# Mutating a nanobody against RecX

The target was the regulatory protein RecX from Gammaproteobacteria.

Target sequence: MDMLGRREHGCRELLAKLIKKGFDPDQANMAIEGLVADNLLSDQRFAEALFRVRCRKGYGPVRIAMEMREKGLVEELIEQWVDFSHPDWLNYAAEVYQKKYCGAVPQDYREQTKRMRFLQQRGFTREQINQTIQPYMCESC

Starting nanobody, numbered sequentially along its chain: DVQLQASGGGSVQAGGSLRLSCVASQNISNIPIMGWYRQVPGSQRERVALILGDLTDYAGSVEGRFTISRDNAKNSIYLQMNNLKPEDSAVYYCRALNRGDYWGQGTQVTVSS

Here is the predicted structure of the unmutated complex.
Amino acid sequence: MDMLGRREHGCRELLAKLIKKGFDPDQANMAIEGLVADNLLSDQRFAEALFRVRCRKGYGPVRIAMEMREKGLVEELIEQWVDFSHPDWLNYAAEVYQKKYCGAVPQDYREQTKRMRFLQQRGFTREQINQTIQPYMCESC
Amino acid sequence: DVQLQASGGGSVQAGGSLRLSCVASQNISNIPIMGWYRQVPGSQRERVALILGDLTDYAGSVEGRFTISRDNAKNSIYLQMNNLKPEDSAVYYCRALNRGDYWGQGTQVTVSS
Repeated sequence: MDMLGRREHGCRELLAKLIKKGFDPDQANMAIEGLVADNLLSDQRFAEALFRVRCRKGYGPVRIAMEMREKGLVEELIEQWVDFSHPDWLNYAAEVYQKKYCGAVPQDYREQTKRMRFLQQRGFTREQINQTIQPYMCESC
Repeated sequence: DVQLQASGGGSVQAGGSLRLSCVASQNISNIPIMGWYRQVPGSQRERVALILGDLTDYAGSVEGRFTISRDNAKNSIYLQMNNLKPEDSAVYYCRALNRGDYWGQGTQVTVSS
């Protein structure tokens, strides 16, 4: 059983469950708006919770924003939580890289490319990836 | 419109049980969200329990003690309240949400020490 008080829920998540159970989509959506009006549901709180959990798991802004869109969050709310230009993303990418590779220099360009793809799969931008790997491309840099 | 009639309130000693009933004027199998709220004088109504399709939800203060259920054949939802405490004393209202937002008239629950 899902418990509204145990975690935040997205409006699209609950709407989909009601539609799957055979309720009319318009009636189900209006019923959910009633819960939003009572502050029992909030996409704002859901976005915050999702952002914090995904950041703790080492995901970058591209992937977090994509997941927020898949969950039905509006672009204005996504932009509120995911600022691609925020300098902290470089620190997060460096932490993810250090945890995975422990400071080891890649042995060749194939391994360097593989590490770049790893960070891309985590959802970091090309610029963030390039800056993250730069110290490991040259030991004296 | 959905008309709701709540019943089953009363006075009980702490630790006791009551079962509230709410009868709807139309087929509840077509009502996406129904539930129970409660209110003490001077306070806002607070959520007690909801049914959302086949999912249930409870306020933390009643979890494990209260059980909401639905009987489509009787067009009713119920609230089984066990191990009642004086702080559970309130007027209990049932609610139905579809295109509109409908409330019952309430039923008083009084729990004495």

All structures and binding changes described here were computed by modelling each variant, and none was measured.

## N98G

The mutation N98G removed a CDR3 side chain that only grazed target residues Q27, M30 and A31. The variant's predicted affinity was higher than that of its parent, the starting design.

Glycine kept the same faint contacts. Elsewhere, binder N30 gained a backbone hydrogen bond to target Q27, and binder I33 lost contact with target I32. Glycine's flexibility may have let the loops settle differently. This variant became the parent.

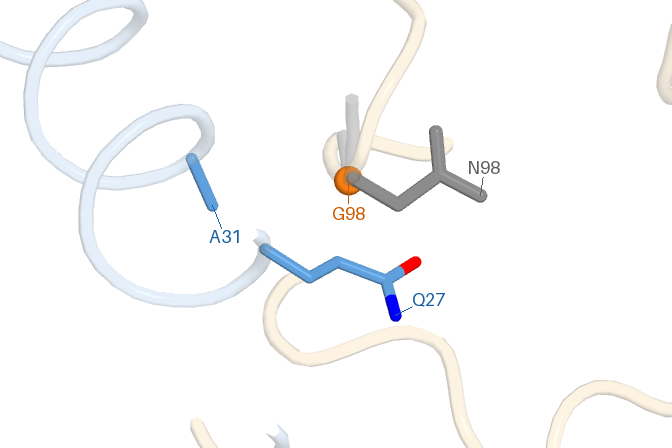
N98G beside target Q27 and A31, with the old side chain in gray, the new one in orange and target residues in blue. Here and below, any dashes link polar atoms that lie close in one sampled model; some don't hold up in repeat predictions, and the text doesn't count them.

## S29F

S29F replaced a CDR1 serine that lay just within reach of target F23. The binder's modelled hold on the target was far weaker.

No reliable pose emerged, so there were no new contacts to examine. A large hydrophobic ring may have disturbed the loop. The parent was kept.

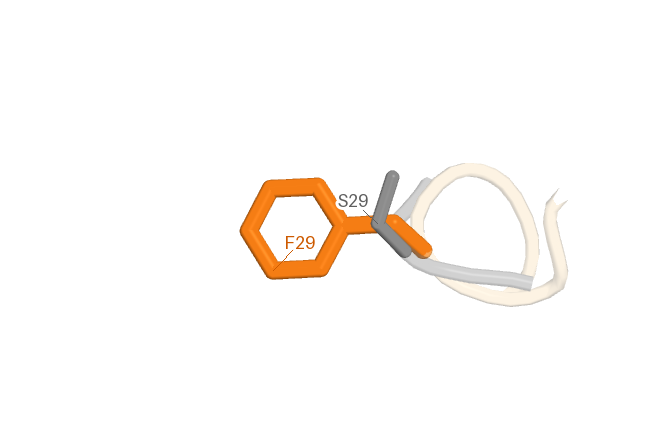
S29F, with the variant laid onto the parent's pose and no target residue near enough to draw.

## P32W

Next came P32W, at a CDR1 proline nestled against target L18, F23, Q27, A28 and A31. Relative to the parent, predicted affinity was lowered.

The binder adopted a different pose, with tryptophan against target C11, L15 and I32. The compact, rigid proline probably suited its original site in a way tryptophan could not. The mutation was discarded.

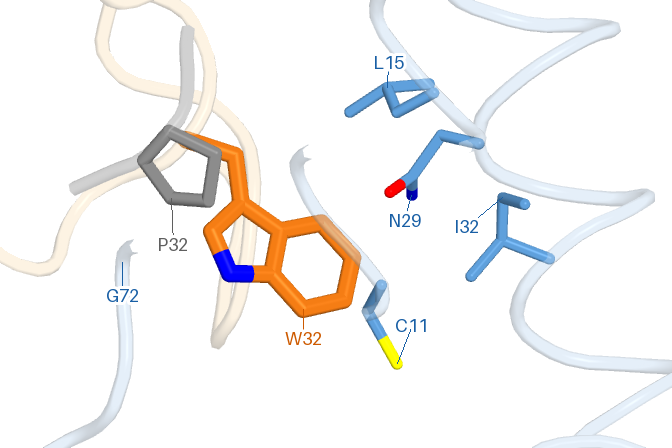
P32W with the old binder laid onto the new pose, showing target residues including C11, L15 and I32.

## L50I

In CDR2, a leucine that brushed target L4, L35 and L40 was changed by L50I. The computed outcome for binding was a decline.

Isoleucine packed against target L4, while contact with target L18 passed from binder I33 to binder L52. These exchanges did not clearly explain the loss, although branching closer to the backbone may have shifted neighbouring side chains. Leucine was retained.

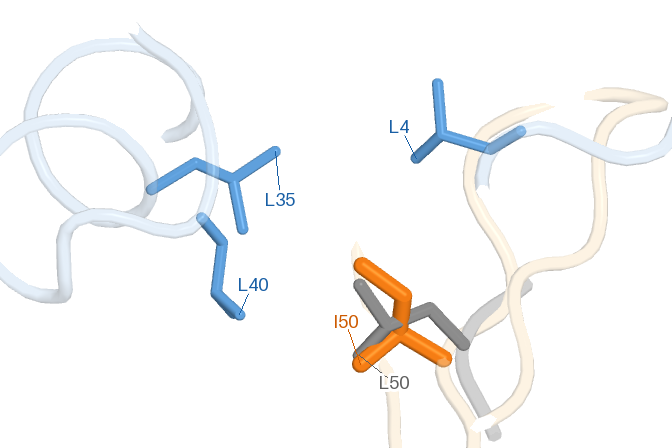
L50I near target L4, L35 and L40.

## L97W

L97W enlarged a CDR3 leucine that rested on A31, G34 and L35 of a target helix. Predicted binding after this mutation was greatly reduced.

The variant could not be placed with confidence. Alanine and glycine leave a shallow patch on a helix that a partner can approach closely, and tryptophan was probably too bulky for that fit. The parent stood.

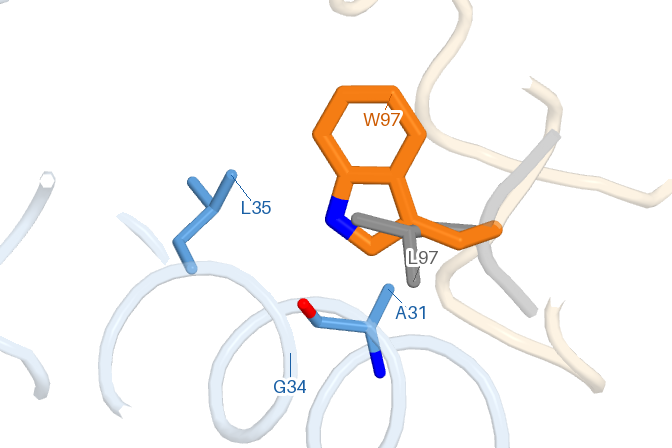
L97W laid onto the parent's pose, beside target A31, G34 and L35.

## P32V

P32V put valine in place of the proline contacting target L18, F23, Q27, A28 and A31. The modelled result for target engagement was a large loss.

No dependable pose was found. Since valine is close to proline in size, bulk alone was an unlikely explanation. Proline's ring also restrains the backbone and may have held CDR1 in shape, a role neither valine nor tryptophan could fill. Proline stayed.

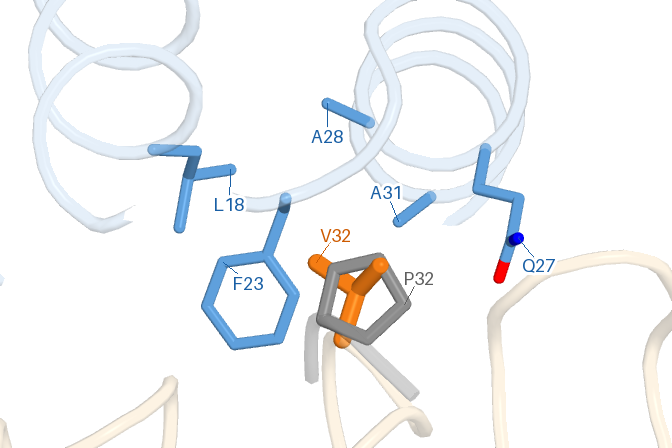
P32V among target L18, F23, Q27, A28 and A31.

## R99N

R99N changed a CDR3 arginine that, in the parent, formed a salt bridge with target D24 and lay against target Q27. The variant's affinity appeared about the same in the prediction.

Asparagine still met Q27, but the salt bridge disappeared, as did the backbone hydrogen bond from binder N30 to target Q27. Neither seemed essential, perhaps because water competes for exposed polar groups. That also cast doubt on the hydrogen bond as the explanation for N98G. Arginine was kept.

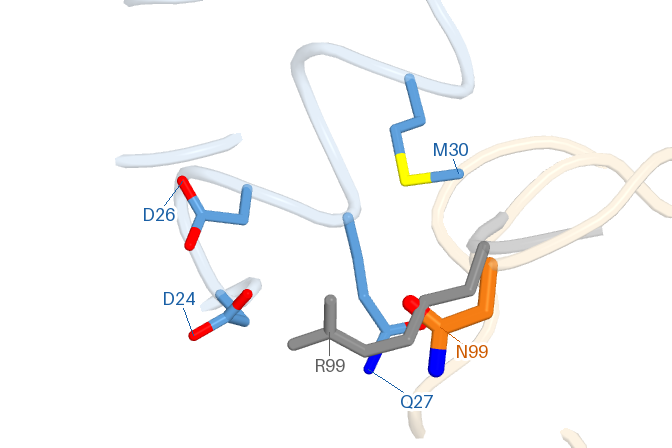
R99N near target D24, D26, Q27 and M30.

## D57F

D57F replaced a CDR2 aspartate that touched target L4 and hydrogen-bonded to the backbone of target G5. The binder's predicted hold on the target was stronger.

Phenylalanine gave up the hydrogen bond but packed against both L4 and H9 of the target. Binder framework residue R47 gained contact with target L4 and hydrogen bonds to the backbone of target M3 and L4, while binder I33 lost target L18. The ring probably gave the target's N-terminal loop a broader surface to settle against. This variant, carrying N98G and D57F, became the parent.

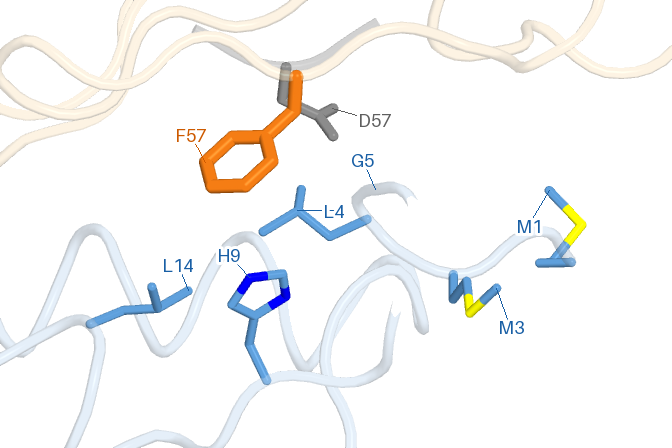
D57F and surrounding target residues, including M3, L4, G5 and H9.

## L55Y

The next mutation, L55Y, altered a CDR2 leucine lying against target K17. Computed affinity fell relative to the parent.

Tyrosine also packed against K17, so the contacts did not account for the difference. Leucine may simply have fitted the lysine's hydrocarbon stem better, and it was retained.

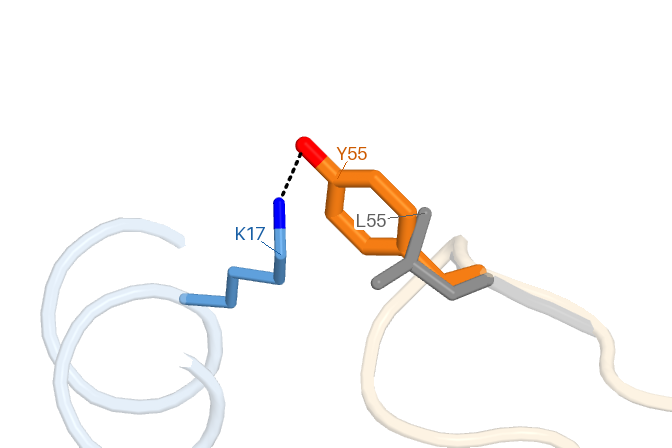
L55Y beside target K17.

## L97F

L97F introduced phenylalanine where CDR3 leucine covered target A31, G34 and L35. The predicted consequence was a steep decline in binding.

As with tryptophan, no credible pose was obtained. Both aromatic residues are hydrophobic, which suggested that this patch selected for size and shape as well as nonpolar character. The parent was unchanged.

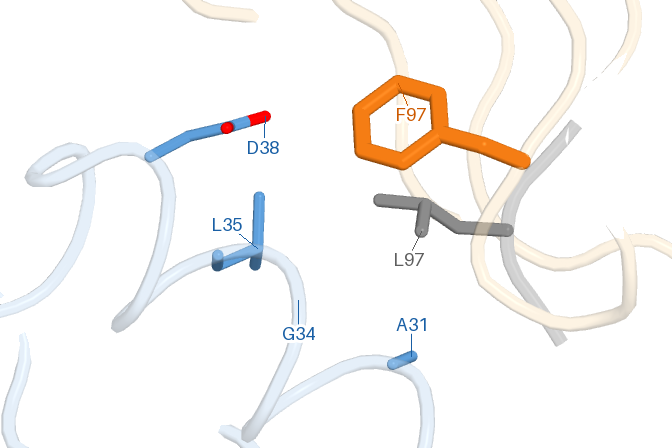
L97F near target A31, G34, L35 and D38.

## P32W alongside G98 and F57

P32W was made in the current parent, where the proline still contacted target L18, F23, Q27, A28 and A31. Modelled binding was sharply reduced.

This time no confident pose appeared at all. Phenylalanine at binder position 57 evidently did not compensate for losing the proline's fit or backbone restraint. The mutation was again discarded.

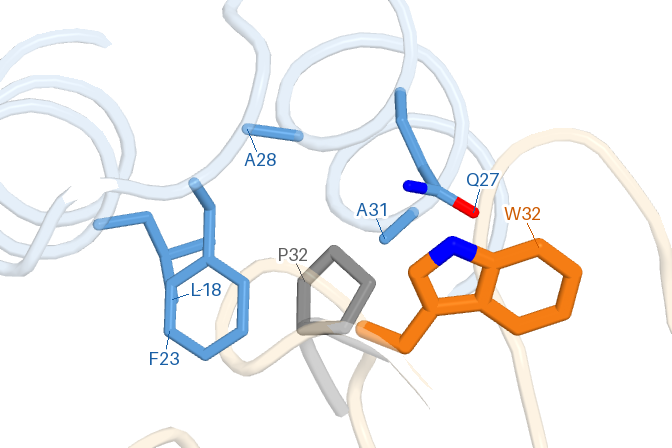
P32W laid onto the parent's pose, among target L18, F23, Q27, A28 and A31.

## N30G

N30G removed the side chain of a CDR1 asparagine that made a backbone hydrogen bond with target Q27. The computed effect on target engagement was essentially nil.

Glycine preserved the bond, consistent with an interaction that did not need the asparagine side chain. With no gain predicted, the parent was kept.

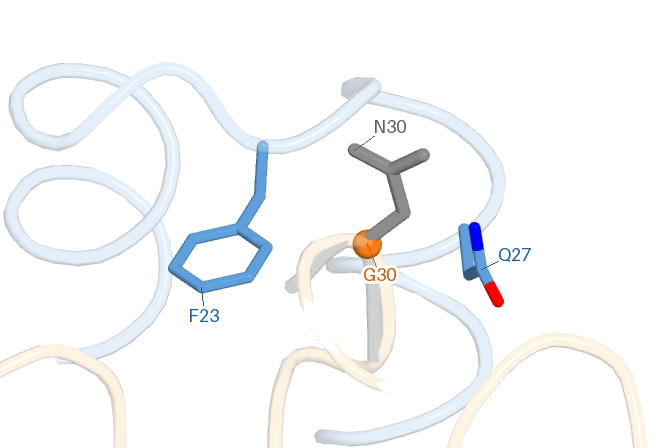
N30G beside target F23 and Q27.

## I31R

I31R placed a charged residue in CDR1, where isoleucine had only skimmed target F23. The variant's predicted affinity was far below the parent's.

No trustworthy pose resulted, and so slight a contact could hardly explain the loss. Isoleucine may have supported the loop next to binder P32, or arginine may have been poorly accommodated near a nonpolar surface. Isoleucine stayed.

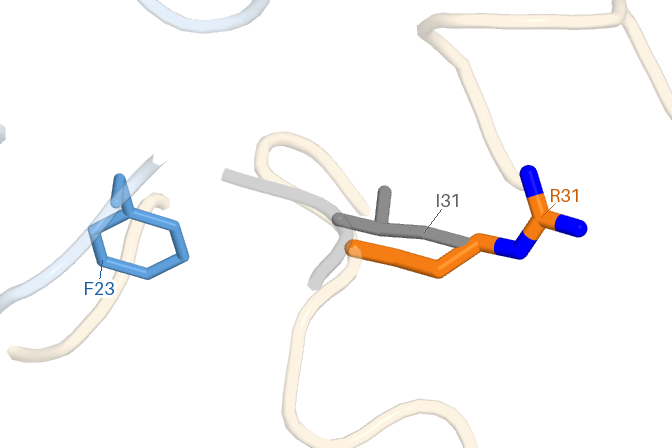
I31R near target F23.

## L52Y

L52Y changed a CDR2 leucine that packed against the target's helical residues L14 and L18. In the model, the binder's hold was much weaker.

The variant had no well-defined pose. Tyrosine's long, rigid ring and polar hydroxyl were probably a poor match for this aliphatic surface. The mutation was not carried forward.

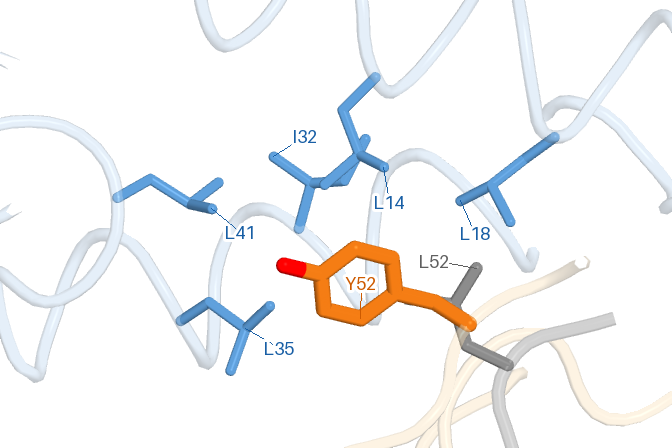
L52Y among target residues including L14, L18, I32 and L35.

## F57I

F57I exchanged the CDR2 ring lying against target L4 and H9 for a branched aliphatic side chain. Expected affinity was lower than the parent's.

Isoleucine kept L4 but lost H9. Binder L52 also lost target L14 and L18, while binder I33 regained target L18. Of the three residues tried at position 57, only phenylalanine packed against H9, suggesting that its reach and flat shape mattered beyond hydrophobicity. Phenylalanine was retained.

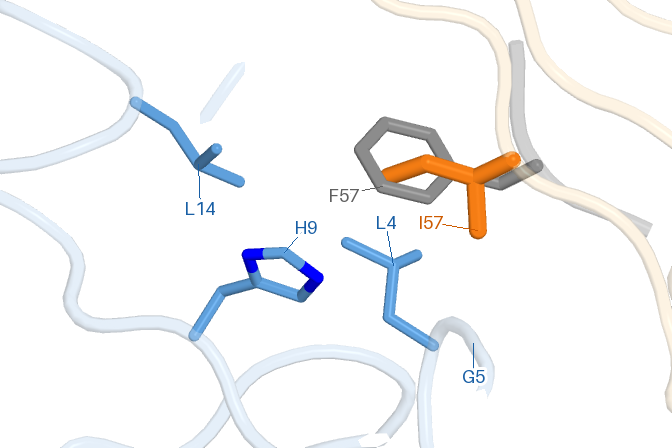
F57I near target L4, G5, H9 and L14.

## L52V

L52V shortened the CDR2 leucine contacting target L14 and L18. The predicted outcome for binding was little or no change.

Valine kept L18 but lost L14, and binder L97 lost contact with target L35. Taken with L52Y, this suggested that the site tolerated a smaller aliphatic residue far more readily than a large polar aromatic one. The parent was kept.

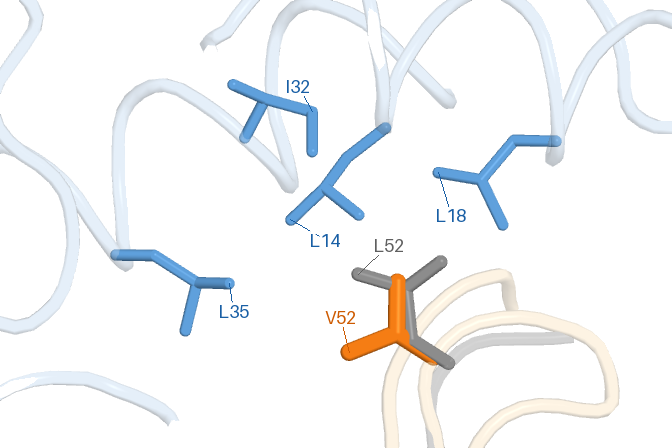
L52V among target L14, L18, I32 and L35.

## The design with N98G and D57F

The best design carried N98G and D57F. Its predicted binding was far better than that of the starting nanobody, although confidence in the modelled interface was moderate.

Final sequence: DVQLQASGGGSVQAGGSLRLSCVASQNISNIPIMGWYRQVPGSQRERVALILGDLTFYAGSVEGRFTISRDNAKNSIYLQMNNLKPEDSAVYYCRALGRGDYWGQGTQVTVSS

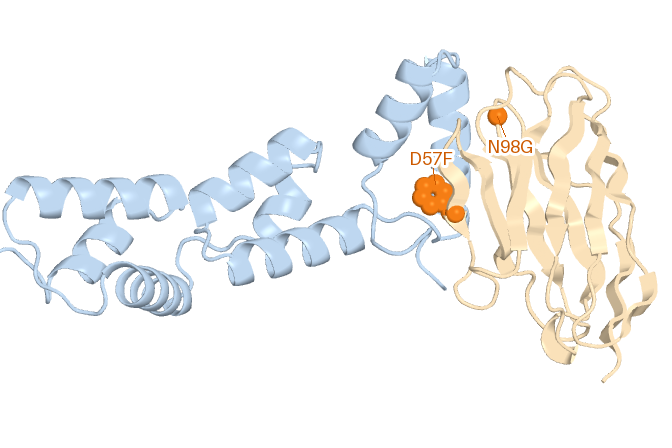
The whole final complex, with the target in pale blue, the binder in pale orange and side chains that differ from the start as orange spheres.

## What RecX asked of a binder

The predictions favored compact, nonpolar side chains against the target's helices. These were proline at binder position 32, against target L18, F23, Q27, A28 and A31; leucine at 97, over target A31, G34 and L35; and leucine or valine at 52, beside target L18. At the target's N-terminal loop they favored an aromatic ring, with binder F57 spanning target L4 and H9. Glycine was preferred to asparagine at binder position 98.

Around this core, the model placed salt bridges from binder D54, E63 and R95 to target K21, R6 and D38, respectively. Binder R47 bonded to the backbone of the target's N-terminal loop, and binder I33 covered target A31 and L35. None of these binder positions was mutated, so their importance remained untested. The side chains of binder N30 and R99 appeared replaceable.

The predictions argued most strongly against replacing binder P32, putting aromatic residues at binder positions 29, 52 or 97, or introducing arginine at 31. They also preferred leucine to isoleucine at binder position 50 and to tyrosine at 55. Of the sites where an aromatic ring was tried, only the one facing target L4 and H9 was predicted to benefit.